Recognition of a bacterial CdiI immunity protein by a nanobody

Target, a bacterial CdiI immunity protein domain-containing protein (possibly a single domain): MTRDETVIGECLRTAVEGPFFPDGELHTLLGLFREELAAVLEAWPTFHDVETQRDAVNGTLNNLLNHPHAEWASWPRYISAAPEEVAAVYERWWSANARAD

Starting nanobody (VHH): DVQLVESGGGLVQAGGSLRLSCAASGFSLSRSWIYWGRQAPGKGREWVSDIRRGNDKRYYASSVKGRFTISRDNAKNTLYLQMNNLKPEDTALYYCVKKSYYFRGIEQVWGQGTQVTVSS

The two are predicted to dock like this:
Amino acid sequence: MTRDETVIGECLRTAVEGPFFPDGELHTLLGLFREELAAVLEAWPTFHDVETQRDAVNGTLNNLLNHPHAEWASWPRYISAAPEEVAAVYERWWSANARAD
Amino acid sequence: DVQLVESGGGLVQAGGSLRLSCAASGFSLSRSWIYWGRQAPGKGREWVSDIRRGNDKRYYASSVKGRFTISRDNAKNTLYLQMNNLKPEDTALYYCVKKSYYFRGIEQVWGQGTQVTVSS
Repeated sequence: MTRDETVIGECLRTAVEGPFFPDGELHTLLGLFREELAAVLEAWPTFHDVETQRDAVNGTLNNLLNHPHAEWASWPRYISAAPEEVAAVYERWWSANARAD
Repeated sequence: DVQLVESGGGLVQAGGSLRLSCAASGFSLSRSWIYWGRQAPGKGREWVSDIRRGNDKRYYASSVKGRFTISRDNAKNTLYLQMNNLKPEDTALYYCVKKSYYFRGIEQVWGQGTQVTVSS
């Protein structure tokens, strides 16, 4: 896997297992259920449903960076890349993958 | 402009039914993340139901499962919520929310909502 793919994989795992998206918020933040996000993580960087993978990556990276969670102090315990590196990874991913609705 | 307009609320006795509509304009409902939410007086906002874009699978909060049915009419670009066997605890302002992601942010568009009041 590329470095970018490795970083995204950490973010996906953090979304599934970490404190950033509690069960009461995860669905309204990501549009997916936790088990769906976990399936995308397990197959990462591939997945048979490209639209679900795109939603999982987009929602995870955007909400980790932009949603006002109270978990910034926890970040290094879960994600080895600093928030600035994750933002750069997201920008590259967005340019290559995301589409406007 | 993106716009959401809810209708169909009203006063109903417990055990009664109402059908809510959320008319969307300025975007395609079938390709968008949009959901029904509600807010009871003095309480926080609660997600109620949505339909998965793509496969049309329907999801419900546990408090409404079996009583509420969501549907979508793509030709009319309208989302519906059929509410049966209404209870006083269903009293709330019901609204639609469209959520969109931009590279550096999240945008939410809210309807004004439609009031549902269930008397005992």

The site on the target combines helices and loops. One stretch runs from His27 to Phe33, with acidic Glu36 and Asp55 nearby. Another presents Asn58, Gly59, Asn62, Asn63, Asn66 and His67, while Tyr90, Glu91 and Trp94 form a largely aromatic patch. The nanobody meets the first region mainly with CDR1, CDR2 and framework Trp47, and the others with CDR3. Numbering is sequential along each chain and follows no antibody scheme.

All structures and binding outcomes here are computed, and none is measured. Each trial alters the best design so far, the incumbent, and is compared with it. Mutated residues always belong to the binder, and their contact partners to the target.

Trial 1. Trp33 to Ser, Asp50 to Leu and Gly105 to Asn alter all three CDRs. Trp33 rests on target Thr28 and Gly31, Asp50 hydrogen-bonds to His27, and the Gly105 backbone bonds to Asn62. The modelled interaction gets far weaker. No reliable pose emerges, plausibly because a broad ring and a polar partner disappear together.

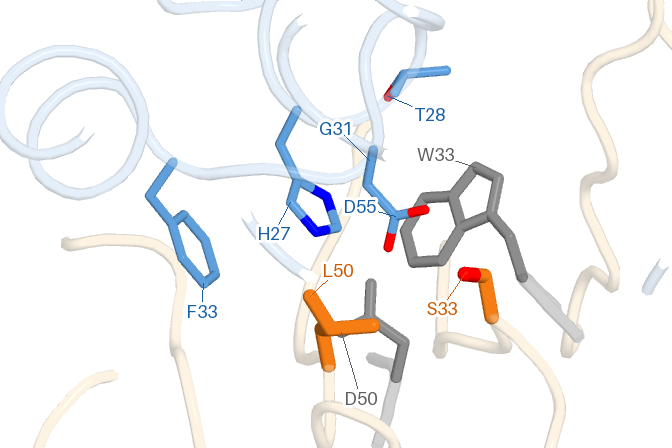
Trp33 to Ser and Asp50 to Leu near target His27, Thr28 and Gly31, with old side chains gray, new ones orange and target residues blue. The close-ups each come from a single predicted structure, whose polar contacts are dashed; the text follows the consensus of the predictions, so the two can differ.

Trial 2. Tyr59 to Trp enlarges a CDR2 ring lying against target Phe33, while Gly105 to His replaces the glycine bonded to Asn62. The variant underperforms in silico. Trp59 keeps Phe33 and reaches Glu36, but His105 only grazes Asn62 and Asn66. Added bulk may fit poorly at either position.

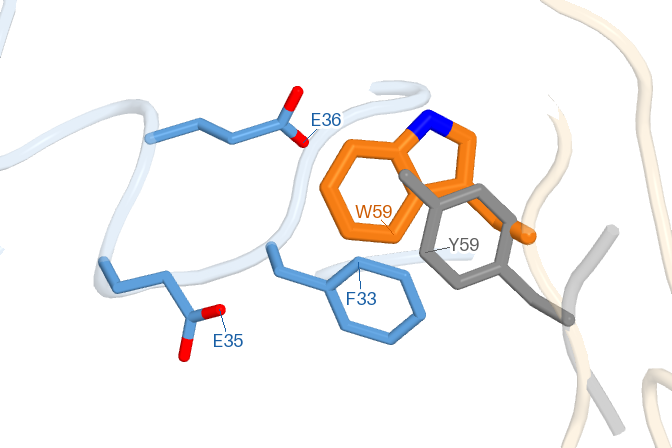
Tyr59 to Trp beside target Phe33, Glu35 and Glu36.

Trial 3. Asn55 to Thr changes a CDR2 residue with no lasting target contact. The mutation is predicted to be helpful and enters the incumbent. Thr55 also lacks a steady partner, yet binder Tyr35 now meets Thr28, and binder Ile106 meets Asn66 and His67. The benefit appears indirect, perhaps because the branched threonine influences loop shape.

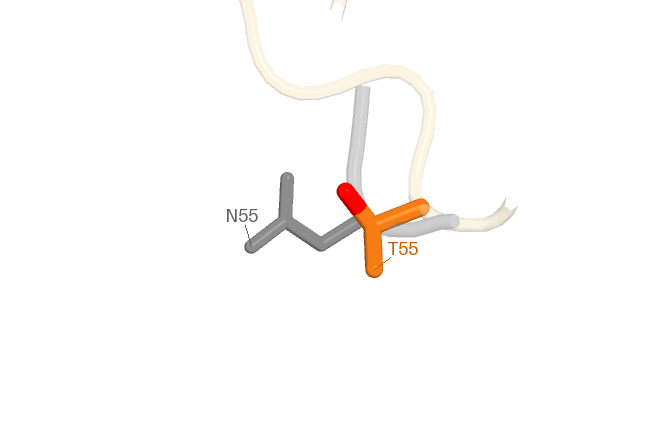
Asn55 to Thr, with no target residue near enough to show.

Trial 4. Arg52 to Pro and Arg53 to Ser, in CDR2, accompany Tyr102 to Arg in CDR3. The original arginines form salt bridges with target Glu36 and Asp55 respectively, and the Tyr102 backbone bonds to Asn62. The set is predicted to be severely harmful. The binder cannot be placed with confidence. Lost charge pairing is a likely cause, though proline may also distort the loop.

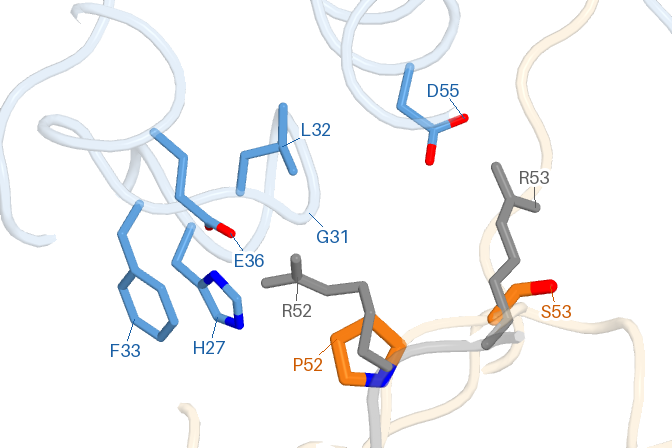
Arg52 to Pro and Arg53 to Ser, overlaid on the earlier pose near target Glu36 and Asp55.

Trial 5. Arg31 to Lys and Trp33 to Arg both fall in CDR1. Arg31 brushes target Asp101, while Trp33 now covers His27 through Gly31. The modelled interaction gets weaker. Lys31 has no steady contact, and Arg33 bonds to the Gly31 backbone and pairs with Asp55. Binder Arg53 gains a salt bridge to Glu51, but binder Asp50 loses His27. The new charge pairs probably cannot replace the ring's broad packing.

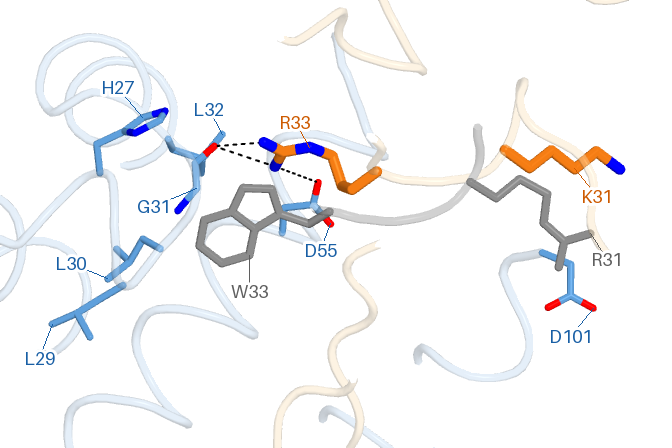
Trp33 to Arg and Arg31 to Lys with target Gly31, Asp55 and Asp101.

Trial 6. Arg104 to Lys preserves the charge of a CDR3 residue that skims target Asn66. The exchange is predicted to be harmless but offers no clear gain, so the incumbent stands. Lys104 touches Asn66 just as lightly, suggesting little discrimination between the two basic groups here.

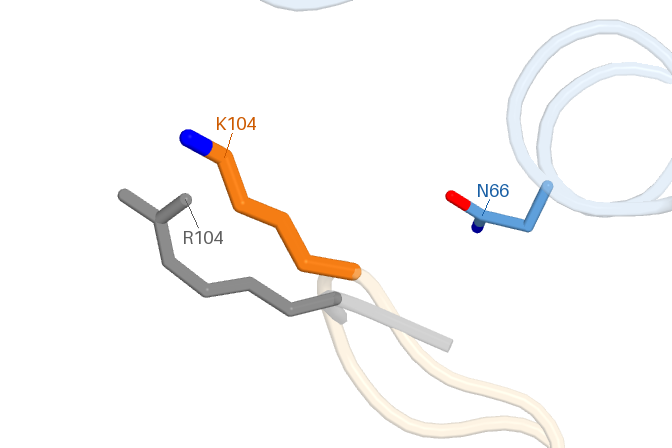
Arg104 to Lys beside target Asn66.

Trial 7. CDR3 receives Lys99 to Arg, Tyr101 to Pro and Phe103 to Leu. Lys99 bonds to the target's Thr28 backbone, and Phe103 lies on Tyr90, Glu91 and Trp94. Tyr101 bonds to the Leu29 backbone and Asn63 while covering Asn58, Gly59 and Asn62. The modelled interaction is about unchanged, and the set is not kept. Pro101 retains only Asn62, but Arg99 takes over the bonds to Leu29 and Asn63, which may compensate. Leu103 occupies the same patch as phenylalanine.

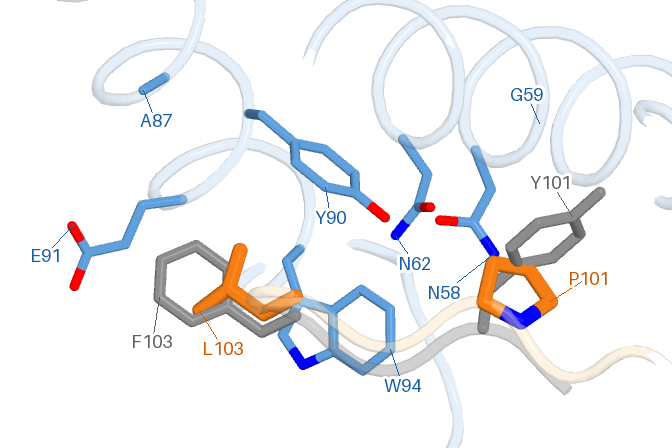
Tyr101 to Pro and Phe103 to Leu with target Asn62, Tyr90, Glu91 and Trp94.

Trial 8. Arg53 to Asn, Tyr102 to Trp and Arg104 to Gln replace, respectively, the salt-bridge partner of target Asp55, a backbone partner of Asn62 and a loose neighbour of Asn66. In silico, the variant underperforms. Trp102 keeps its backbone bond and adds Trp94, but Asn53 finds no steady partner, and binder Tyr101 loses Asn63. These polar losses likely outweigh the extra aromatic contact.

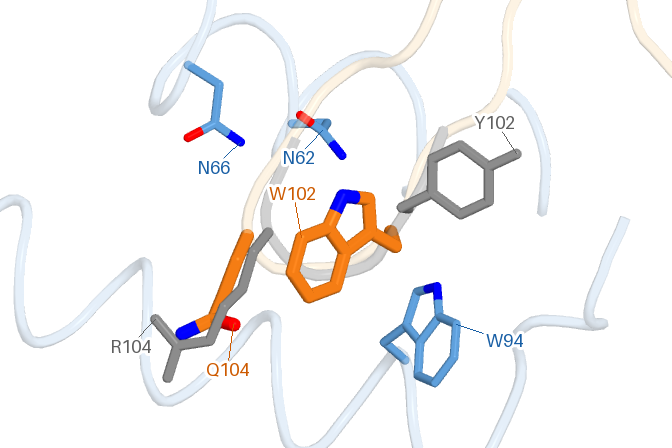
Tyr102 to Trp and Arg104 to Gln near target Asn62, Asn66 and Trp94.

Trial 9. Trp33 to Arg and Tyr101 to Pro replace the ring over target His27 through Gly31 and the ring linking Leu29 to Asn63. A much weaker modelled interaction follows, without a dependable pose. This time proline has no Arg99 to supply the hydrogen bonds, so two anchors are probably lost at once.

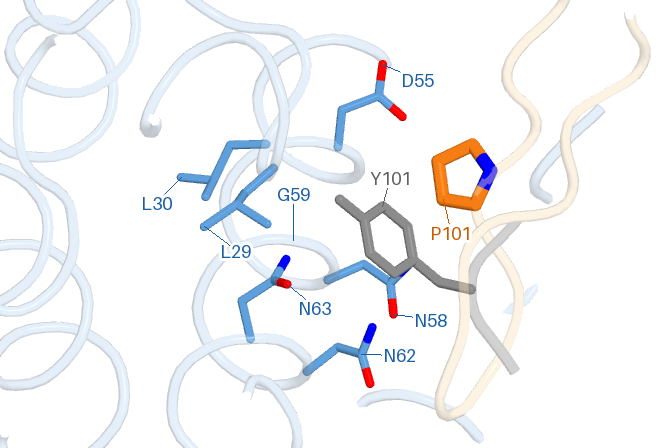
Tyr101 to Pro with target Leu29, Asn58, Gly59, Asn62 and Asn63.

Trial 10. Tyr59 to Ile exchanges the ring against target Phe33 for a branched aliphatic group. This variant underperforms the incumbent by a wide margin in silico. Ile59 still meets Phe33, while binder Trp33 loses His27 and binder Tyr35 and Trp47 lose Thr28. Tyrosine's flat face may suit Phe33 better, although the contacts do not explain the size of the effect.

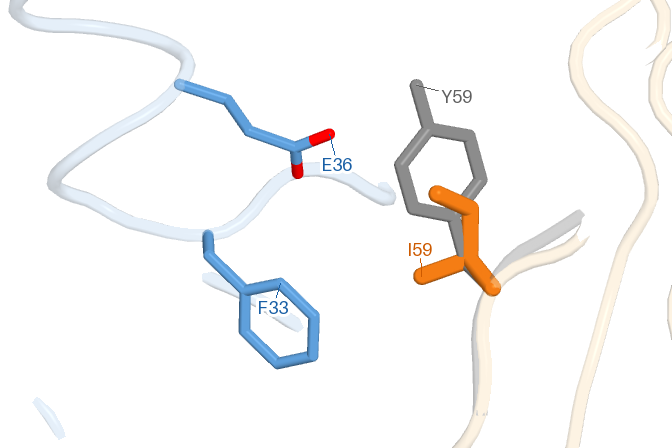
Tyr59 to Ile near target Phe33 and Glu36, with the old binder overlaid on the new pose.

Trial 11. Arg52 to Ser and Arg53 to Asn substitute neutral polar groups for the partners of target Glu36 and Asp55. Together they are predicted to be very harmful. No trustworthy pose is found. With neither a proline nor a CDR3 mutation involved, this points more directly than trial 4 to a need for the salt bridges.

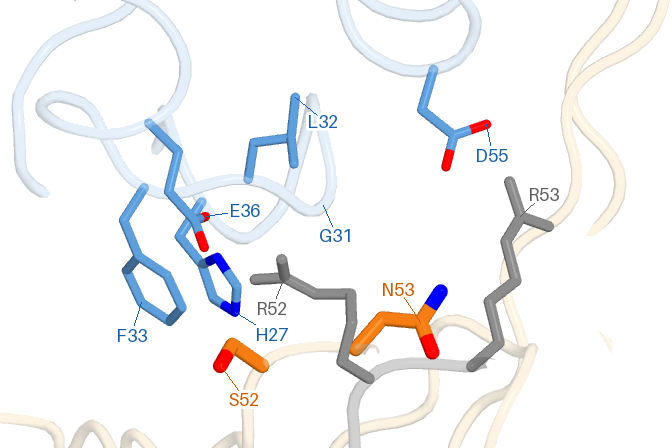
Arg52 to Ser and Arg53 to Asn with target Phe33, Glu36 and Asp55.

Trial 12. Tyr101 to Gln puts an amide in place of the ring that covers target Asn58, Gly59 and Asn62 and bonds to Leu29 and Asn63. Predicted binding stays roughly level, and tyrosine is retained. Gln101 gives up the packing but makes both hydrogen bonds, so polar reach seems to matter more here than aromaticity.

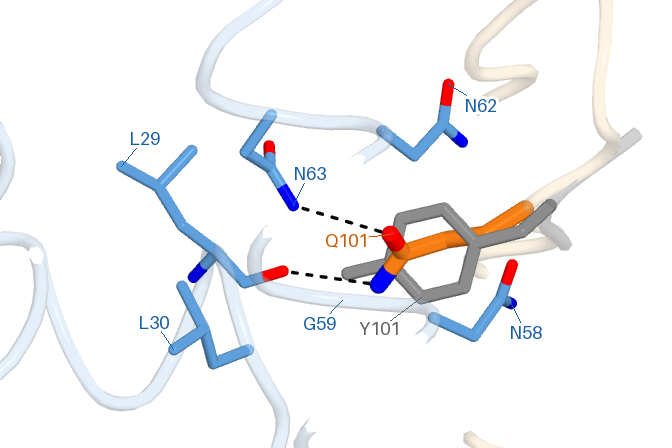
Tyr101 to Gln among target Leu29, Asn62 and Asn63.

Trial 13. Tyr102 to Arg, Phe103 to Leu and Gln108 to Glu come together in CDR3. Tyr102 bonds through its backbone to target Asn62, Phe103 sits on the aromatic patch, and Gln108 has no regular partner. The modelled interaction gets far stronger, making this the incumbent. Arg102 keeps the backbone bond, while Leu103 holds the patch and adds a backbone bond to Asn66. Binder Arg52 also gains Leu32. CDR3 may be better seated, but no single mutation can be credited. The contacts lost in trial 10 vanish here too, so they appear dispensable.

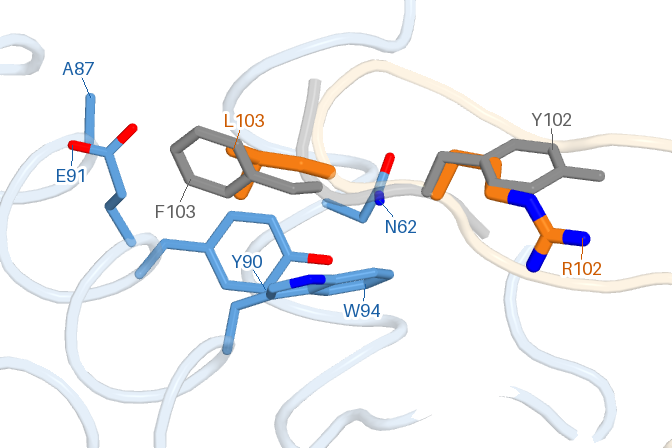
Phe103 to Leu and Tyr102 to Arg against target Asn62, Tyr90, Glu91 and Trp94.

Trial 14. Trp33 to Lys is paired with Arg53 to Pro. In the incumbent, Trp33 lies on target Leu30 and Gly31, and Arg53 pairs with both Asp55 and Asp101. Predicted binding weakens sharply. Lys33 bonds to the Leu30 and Gly31 backbones and takes over Asp55, while Pro53 merely grazes Glu51. CDR3 loses bonds to Asn63 and Asn66, suggesting that the disturbance spreads across the interface.

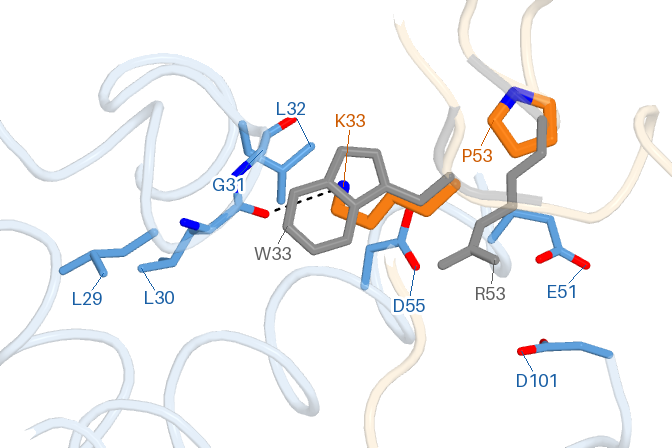
Trp33 to Lys and Arg53 to Pro near target Leu30, Gly31, Glu51, Asp55 and Asp101.

Trial 15. Trp33 to Arg, now alone, replaces the ring on target Leu30 and Gly31. It is predicted to be harmful. Arg33 bonds to both backbones and forms a salt bridge with Asp55, but binder Tyr101 loses Asn63. Burying a charge means stripping away its water, a cost the new bonds may not repay.

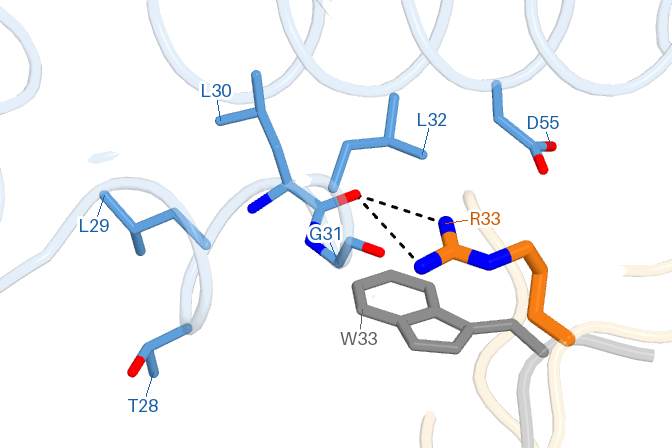
Trp33 to Arg beside target Leu30, Gly31 and Asp55.

Trial 16. Arg52 to Gly, Arg102 to Lys and Arg104 to Ser replace three arginines. Arg52 engages target Gly31, Leu32 and Glu36, the Arg102 backbone bonds to Asn62, and Arg104 brushes Asn66. The variant greatly underperforms in silico. Lys102 and Ser104 preserve their contacts, but Gly52 holds none and the binder shifts on the target. Removal of Arg52 is the likeliest cause, though it is not tested alone.

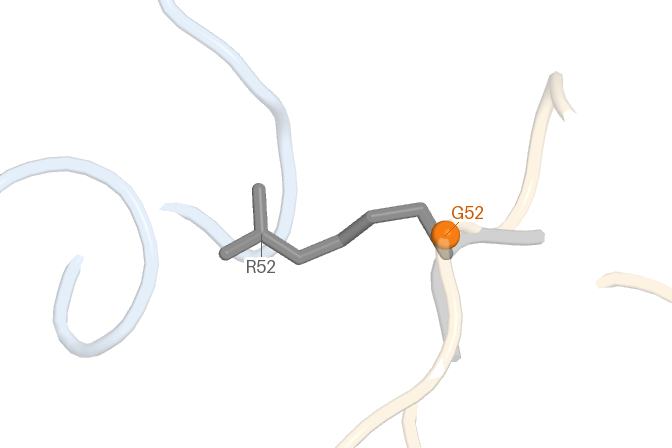
Arg52 to Gly, with the old binder overlaid on the new pose and no target residue within drawing range.

Trial 17. Tyr101 to His shortens the side chain that spans the target's Leu29 backbone and Asn63. The modelled interaction gets weaker. His101 keeps the Leu29 bond and lies against Leu30, Gly59 and Asn62, but misses Asn63. That bond may be the difference, since glutamine preserves it and proline is tolerated only in the variant where Arg99 supplies it.

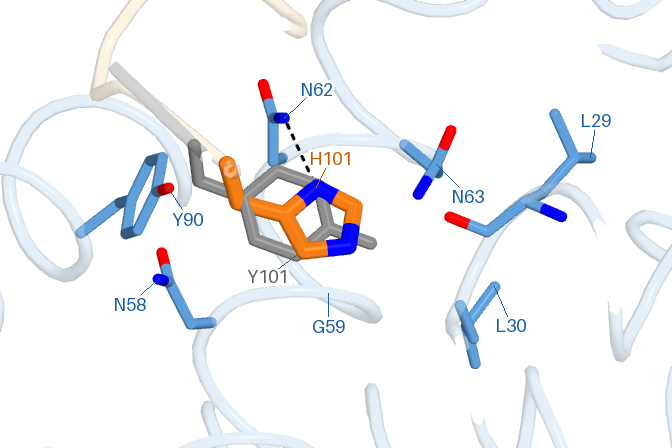
Tyr101 to His with target Leu29, Leu30, Gly59, Asn62 and Asn63.

Trial 18. Ser100 to Thr and Gly105 to Ser slightly enlarge two CDR3 residues. Ser100 hydrogen-bonds to target Asp101, and the Gly105 backbone to Asn62. The variant outperforms the incumbent in silico and replaces it. Both bonds fade to light touches, and binder Arg52 loses Gly31 and Leu32. However, binder Trp33 regains Thr28 and Leu29, and binder Tyr35 regains Thr28. Better CDR1 packing may account for the gain, with either mutation or both responsible.

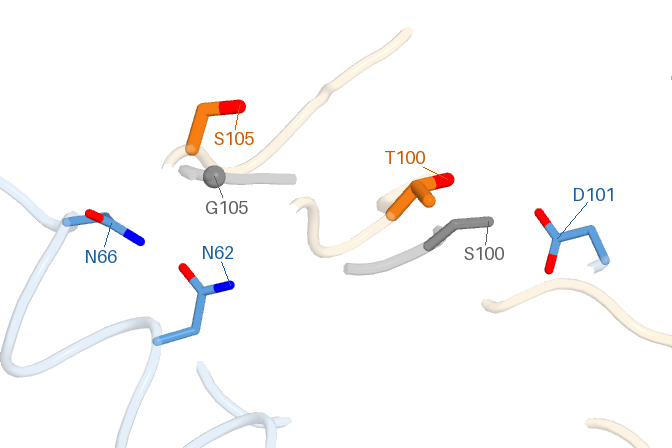
Gly105 to Ser and Ser100 to Thr near target Asn62, Asn66 and Asp101.

The best design overall comes from trial 18 and far outperforms the starting nanobody in silico, with a confidently predicted interface. It carries Asn55 to Thr, Ser100 to Thr, Tyr102 to Arg, Phe103 to Leu, Gly105 to Ser and Gln108 to Glu.

Final nanobody: DVQLVESGGGLVQAGGSLRLSCAASGFSLSRSWIYWGRQAPGKGREWVSDIRRGTDKRYYASSVKGRFTISRDNAKNTLYLQMNNLKPEDTALYYCVKKTYRLRSIEEVWGQGTQVTVSS

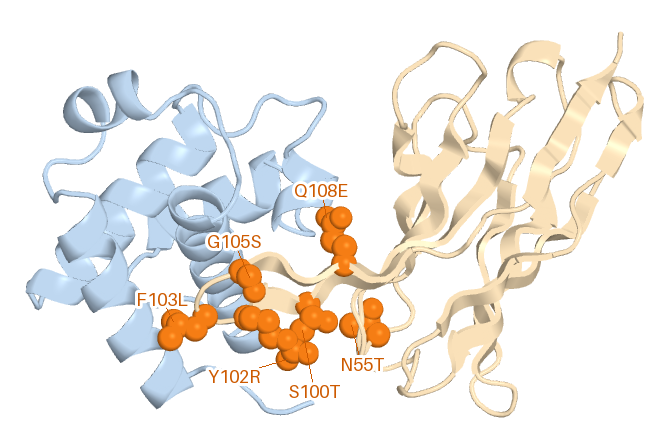
The final complex, with the target pale blue, the binder pale orange and side chains that differ from the start as orange spheres.

Against this target, the predictions favor aromatic packing flanked by positive charge. Binder Trp33 covers target Thr28 through Gly31 and binder Tyr59 meets Phe33, supported by the binder's Tyr35, Trp47 and Asp50. Binder Arg52 and Arg53 supply long basic side chains for target Glu36 and Asp55.

In CDR3, they favor a side chain at 101, tyrosine or glutamine, that bonds to both the target's Leu29 backbone and Asn63. Position 103 suits a hydrophobic group on the Tyr90 and Trp94 patch, with leucine doing best alongside binder Arg102 and Glu108. Small polar residues work together at 100 and 105, and threonine helps at 55 without steady contact. In the final model, binder Arg104 also pairs with target Glu91.

The predictions argue against a basic residue at binder position 33, isoleucine at 59 and histidine at 101. Every combination that removes Arg52 or Arg53 also fares worse, even when new contacts appear elsewhere.